User: The target is an ABM domain-containing protein from Gammaproteobacteria.

Target sequence: MSYQLLVEFNVKPEKLADFVEIMQGAKSAIAGAAGCNGVQVLVSEDQPNKIVLSEHWATKEQHEDYAEAMRASGAMDKMAEFLQELPVSETFLIR

Starting nanobody, numbered sequentially: DVQLQASGGGSVQAGGSLRLSCVASQNISRMLAAGWYRQVPGSQRERVALIFRTSASYAGSVEGRFTISRDNAKNSIYLQMNNLKPEDSAVYYCRASYDRNYWGQGTQVTVSS

Computed backbone of the complex, before any changes:
């Protein structure tokens, strides 16, 4: 069964525009990764500093491989500068 | 579930150092991020430091004195606290982001003048 991952970011207000641009780049990279069946960048209507990256993966293993490659590349190194809190993630089964 | 066990607190004179450790029950190589927070009685927990893989950010009151780090081989997140001041006295908590955020138990830090 396919695997949906939601990662919620709580972004510093003064960094929001820059973060959205980073997420558009992340969306493009994730969309090209092996096993990705879809990806979206979502903005909360009620809380504009809340950004959700929604990822659809064919398998959990393929997502884990991608995540490890991103960590190894150093792409996530500056993320802390944009965030007010730790990101929150949750996995879902699609019914 | 992920369990986080924080340790390394204690009493120290101002100007001293302590190293806090947070051991995770699951492999931290799969962790998105971690942080250290602190709380004094009557206040909300405040963010002290956040770490992703190699980048970190700090509360202004501790920048230059505290260092957050991680050691994947030991499944541990650390907070090195140097040049401690009485206002650093608090209960310190680690927090880690995996499938959701988890809190460790607190460890008390007391800095005497």
């Amino acid at each position: 069964m396919s695997y949906q991952l939601l990662v919620e970011f709580n972004v510093k207000p003064e960094k929001l525009a820059d973060f959205v641009e980073i997420m558009q780049g992340a969306k493009s990279a994730i969309a090209g990764a092996a096993g990705c069946n879809g990806v979206q960048v979502l903005v909360s209507e009620d809380q504009p500093n809340k950004i959700v990256l929604s990822e659809h993966w064919a398998t959990k293993e393929q997502h884990e491989d991608y995540a490890e490659a991103m960590r190894a590349s150093g792409a996530m190194d500056k993320m802390a500068e944009f965030l007010q809190e730790l990101p929150v993630s949750e996995t879902f089964l699609i019914r | 579930d992920v369990q986080l066990q924080a340790s390394g607190g204690g009493s120290v004179q101002a100007g001293g150092s302590l190293r806090l450790s947070c051991v995770a029950s699951q492999n931290i190589s799969r962790m998105l991020a971690a942080g250290w927070y602190r709380q004094v009685p009557g206040s909300q927990r405040e963010r002290v430091a956040l770490i992703f893989r190699t980048s970190a950010s700090y509360a202004g009151s501790v920048e230059g004195r505290f260092t957050i780090s991680r050691d994947n081989a030991k499944n541990s997140i650390y907070l090195q606290m140097n040049n401690l001041k009485p206002e650093d006295s608090a209960v310190y908590y680690c927090r880690a982001s995996y499938d959701r955020n988890y809190w460790g138990q607190g460890t008390q830090v007391t800095v005497s003048s």

Advisor: Every structure and binding effect discussed here is computed rather than measured.

User: What does L32W/L50F do?

Advisor: The modelled interface improves, making this the best design so far. In the binder's CDR1, Trp32 trades leucine's contact with target Pro87 for Ala67, Arg71 and Met76. In CDR2, Phe50 keeps target Glu85 and Leu86 and adds Ala80, Leu83 and Gln84. The larger rings probably bury more surface, though neither earns the credit alone.

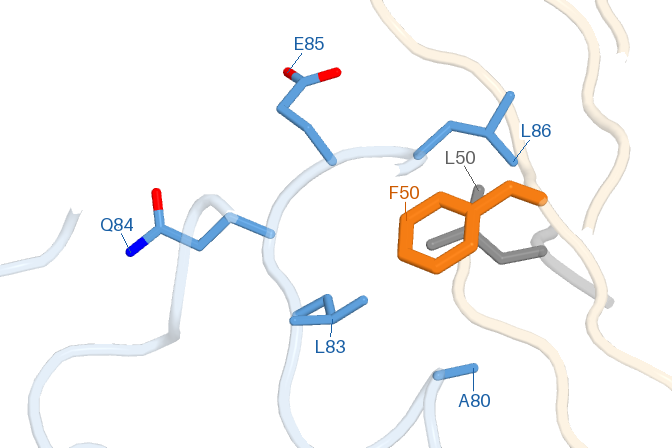
L50F, with the old side chain gray, the new one orange, and target Ala80 and Leu83 through Leu86 blue. These views use one predicted model apiece and draw its polar contacts as dashes; the text counts only contacts that most of the models share.

User: And adding R30K/W32F/A34F?

Advisor: Predicted affinity rises, and all three substitutions carry forward. Binder Lys30 loses arginine's salt bridge to target Glu64, Phe32 keeps tryptophan's partners, and position 34 still only grazes target Leu86. These contacts don't explain the gain.

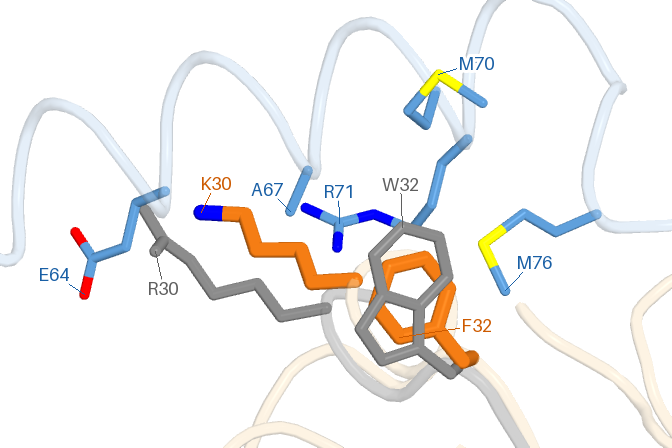
W32F and R30K near target Glu64, Ala67, Arg71 and Met76.

User: How does F50L/S97L/D99G fare?

Advisor: The predicted effect is strongly negative, and the candidate cannot be placed reliably on the target. It removes the binder's Phe50 ring and alters CDR3's Ser97 and Asp99, which hydrogen-bond to target Pro87 and Thr91 respectively. Any of these could matter.

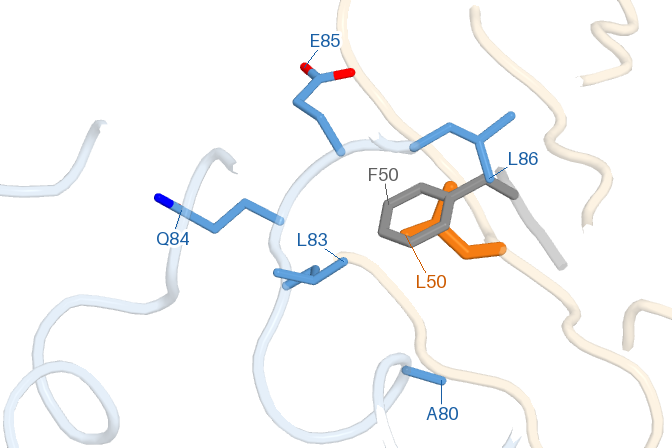
F50L beside target Ala80 and Leu83 through Leu86.

User: What about F50V/F52S?

Advisor: Predicted affinity falls sharply, with no dependable model of the complex. In the best design so far, binder Phe52 lies against target Met76, Met79, Ala80, Leu83 and Pro87, next to Phe50. Small valine and polar serine probably leave this hydrophobic patch poorly covered.

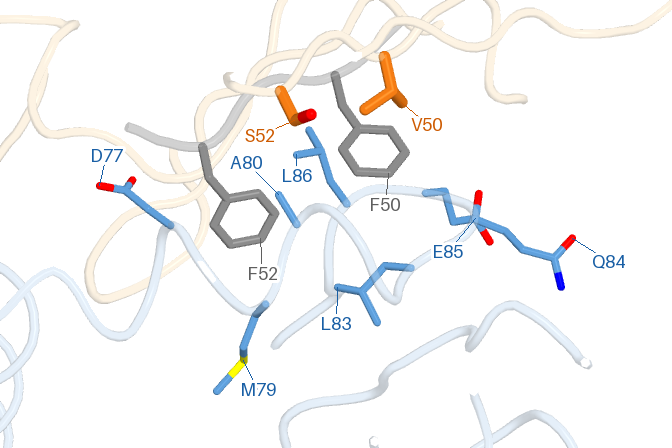
F50V/F52S near target Met79, Ala80, Leu83 and Leu86.

User: And F50W/S97M/R100L?

Advisor: This is predicted to impair binding severely. Although it removes binder Arg100's positive charge near target Lys60, no convincing arrangement emerges. Tryptophan may be too bulky for Phe50's place, but the accompanying substitutions obscure the cause.

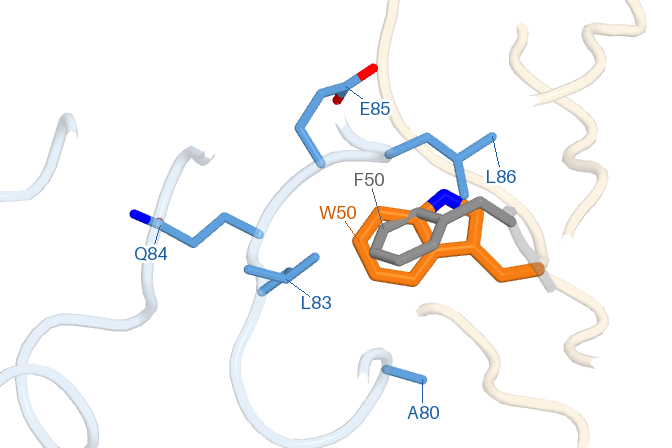
F50W beside target Ala80 and Leu83 through Leu86.

User: What does S97L do alone?

Advisor: It is predicted to boost binding and joins the best design so far. Binder Ser97 contacts target Leu86 and hydrogen-bonds to Pro87's backbone, whereas Leu97 rests against Pro87 and Ser89. Binder Phe52 gains target Leu86, while binder Tyr98 loses its backbone hydrogen bond to Ser89. Nonpolar contact apparently outweighs the lost bonds, which also points to F50L or D99G as the earlier problem.

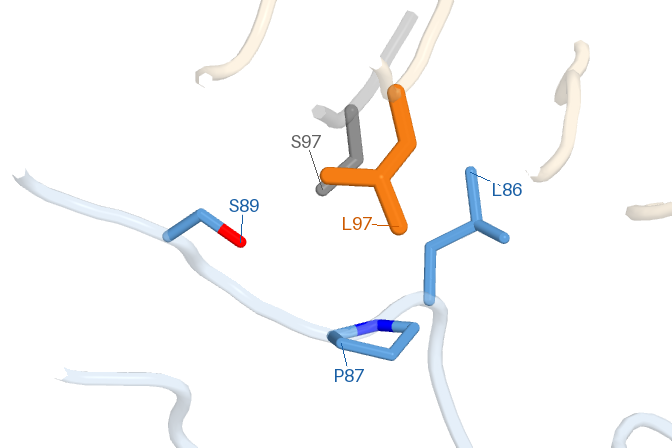
S97L with target Leu86, Pro87 and Ser89.

User: From there, what about F52M/L97Y?

Advisor: The modelled interface deteriorates greatly, leaving the binder's placement uncertain. Both binder positions ordinarily touch target Pro87. Flexible methionine may replace a flat ring poorly, or tyrosine may crowd the site.

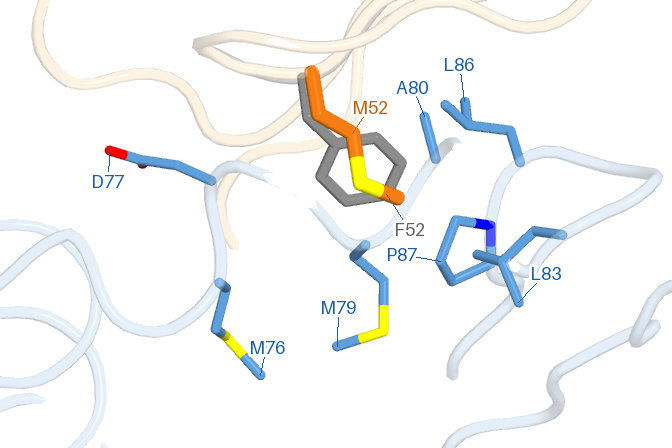
F52M among target Met76, Met79, Leu83 and Pro87.

User: How about S29E/A56T?

Advisor: The predicted effect is negative. Before and after, binder position 29 only skims target Arg71, as position 56 does target Ala80, so the contacts offer no clear reason.

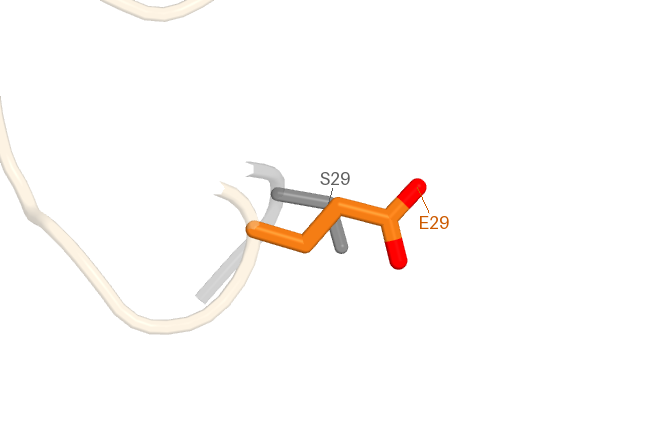
S29E, with no target residue close enough to draw.

User: What happens with S55M?

Advisor: Predicted affinity falls. Binder Ser55 hydrogen-bonds to the backbone of target Asp77, Met79 and Ala80. Methionine touches Lys78, Ala80 and Glu81 but loses those bonds, and neighboring binder Thr54 loses its hold on Asp77. A small hydroxyl side chain seems to let this loop sit against the target's backbone.

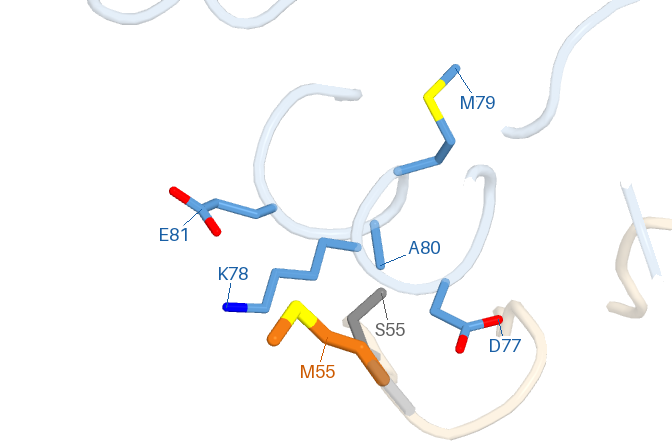
S55M beside target Asp77 through Glu81.

User: And S55K?

Advisor: It is predicted to diminish binding greatly, and no trustworthy complex results. Lysine probably cannot reproduce serine's short-range hydrogen bonds, and its charge may be unwelcome near target Lys78.

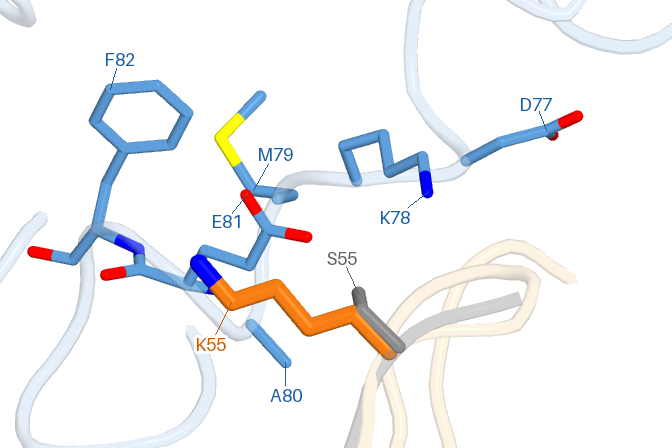
S55K laid onto the earlier design's pose, near target Asp77 through Phe82.

User: What does F52R/Y98F give?

Advisor: A large fall in predicted affinity, without a reliable binding geometry. Binder Tyr98 hardly reaches target Arg71, so the likelier cause is putting a charge where binder Phe52 meets hydrophobic residues, though that substitution isn't isolated.

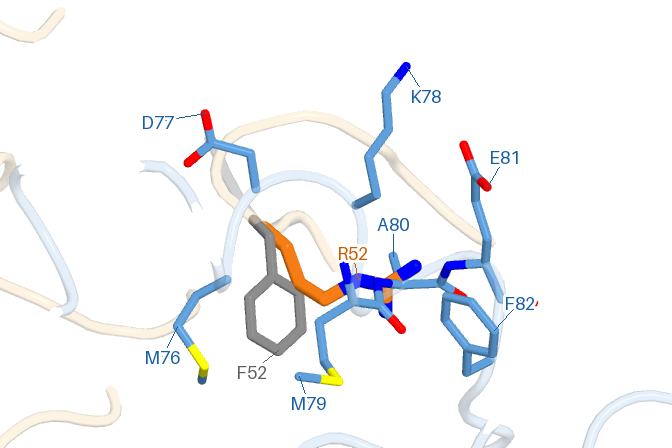
F52R laid onto the earlier design's pose, near target Met76 through Phe82.

User: What about the reversions K30R/F34A?

Advisor: The modelled interface improves, and this becomes the best design so far. Binder Arg30 keeps the backbone hydrogen bond to target Arg71, despite their like charges, and position 34 remains marginal. Binder Asn101 gains a hydrogen bond to target Pro87's backbone. However, binder Arg95 loses its own bond there and its salt bridge to target Glu85, and binder Phe52 loses target Leu86. This mixed exchange doesn't readily explain the improvement.

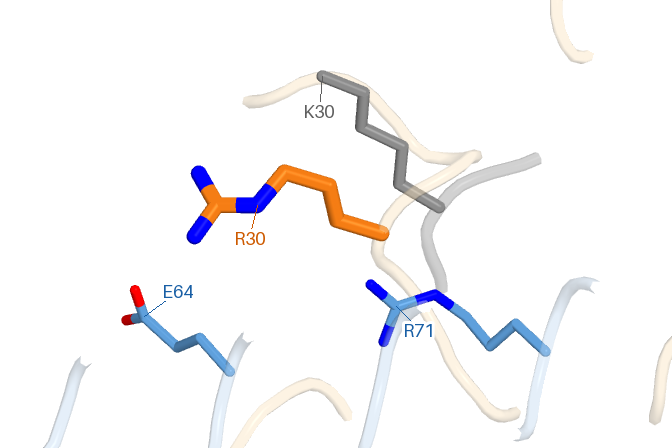
K30R with target Glu64 and Arg71.

User: How does A34L/G35W/F52V compare with that?

Advisor: Its predicted effect is strongly negative, and the complex is too uncertain to interpret. Valine probably covers less of the target than binder Phe52, while positions 34 and 35, at the fringe of target Leu86, may lack room for large side chains.

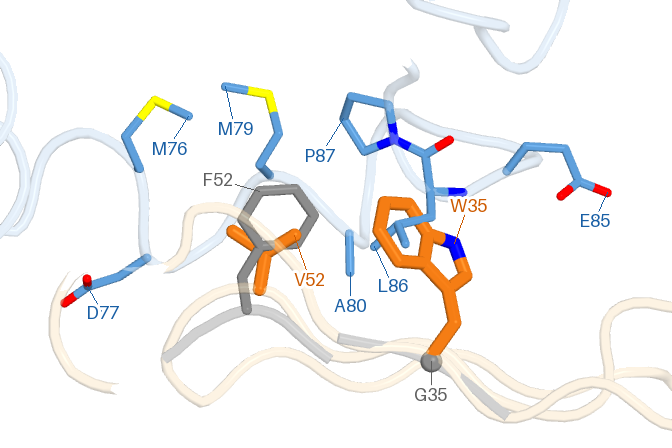
F52V and G35W laid onto the earlier design's pose, near target Met76, Met79, Leu86 and Pro87.

User: And R30D/F50L/T54D?

Advisor: The modelled interface deteriorates markedly. Binder Leu50 keeps target Glu85 and Leu86 but gives up Ala80, Leu83 and Gln84. Binder Asp54 brings a negative charge beside target Asp77, while Asp30 preserves the backbone bond to target Arg71. Binder Arg47 also loses its salt bridge to Glu85. Reduced coverage and repulsion plausibly outweigh new hydrogen bonds from binder Tyr37 and Arg53.

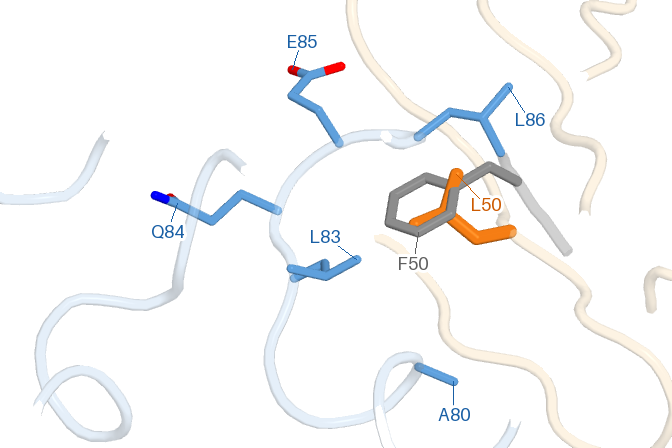
F50L with target Ala80 and Leu83 through Leu86.

User: What about A33M/A34I/T54Y?

Advisor: Predicted affinity drops steeply, with no credible placement. Tyrosine may disrupt binder Thr54's close hydrogen bonding to target Asp77, or the enlarged positions 33 and 34 may crowd the space near target Leu86.

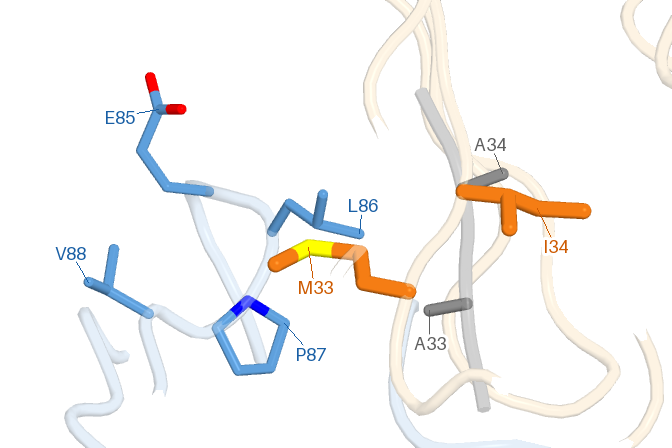
A33M and A34I laid onto the earlier design's pose, near target Glu85 through Val88.

User: How does S55H do?

Advisor: It is predicted to impair binding. Binder His55 retains a hydrogen bond to target Asp77's backbone, but loses serine's backbone-to-backbone pairing there and its bond to Ala80. Binder Thr54's bonds to Asp77 also go, as does binder Arg47's salt bridge to target Glu85. Polarity alone seems insufficient here without small size.

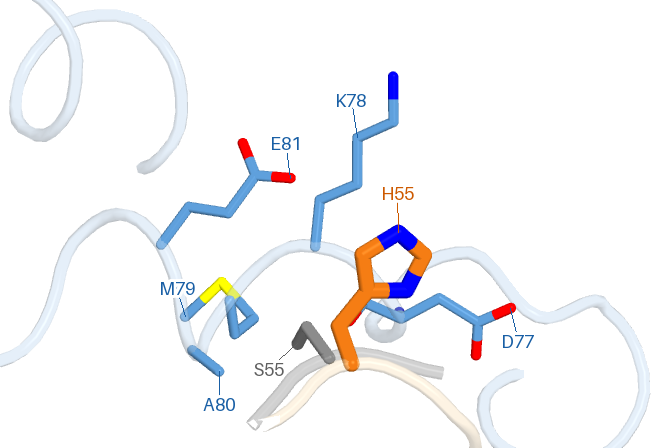
S55H beside target Asp77 through Glu81.

User: And F52L/R100T?

Advisor: The predicted effect is strongly negative. Binder Leu52 keeps only target Met79 and Ala80, losing Met76, Asp77, Leu83 and Pro87, and binder Thr54 loses its hydrogen bonds to Asp77. A new bond from binder Thr100 to target Ser89's backbone apparently cannot compensate. Leucine is hydrophobic but seems to lack the ring's reach.

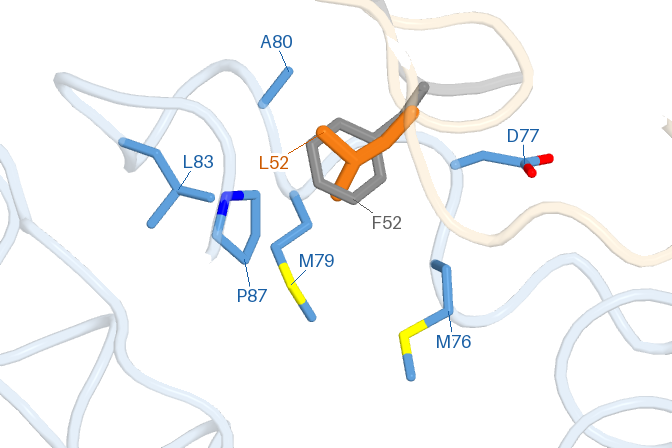
F52L among target Met76, Met79, Ala80, Leu83 and Pro87.

User: Which design is best overall?

Advisor: The candidate produced by K30R/F34A, which differs from the start by L32F/L50F/S97L. Its predicted affinity is far higher, and its interface is modelled with confidence.

Final sequence: DVQLQASGGGSVQAGGSLRLSCVASQNISRMFAAGWYRQVPGSQRERVAFIFRTSASYAGSVEGRFTISRDNAKNSIYLQMNNLKPEDSAVYYCRALYDRNYWGQGTQVTVSS

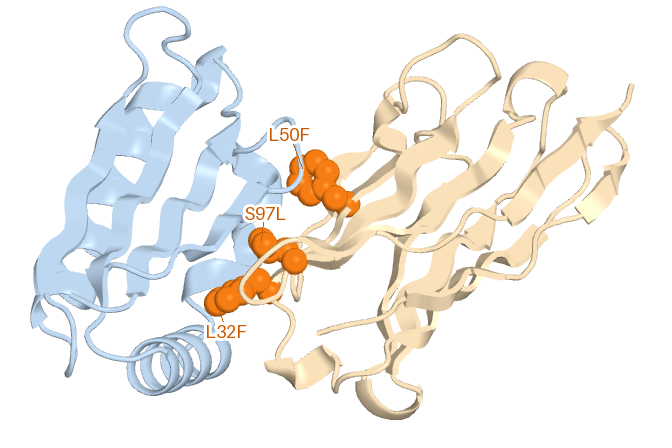
The whole final complex, target pale blue and binder pale orange, with side chains that differ from the start as orange spheres.

User: What does this target want from a binder?

Advisor: The predictions favor phenylalanines at binder positions 50 and 52, covering the target surface around Met76, Met79, Ala80, Leu83, Leu86 and Pro87. Every candidate replacing either ring fares far worse, although always alongside other substitutions. They also favor leucine at binder position 97, against target Pro87, and serine at 55, bonded to the target backbone at Asp77 and Ala80. Single substitutions support both choices.

With less direct evidence, they favor an aromatic residue at binder position 32, facing target Ala67, Arg71 and Met76, and threonine at 54. In the final model, binder Arg47, Arg53 and Asp99 add salt bridges to target Glu85, Asp77 and Lys60 respectively.

The predictions argue against smaller or charged replacements for the central rings, larger side chains at binder position 55 and, more tentatively, tryptophan at 50 or a negative charge beside target Asp77.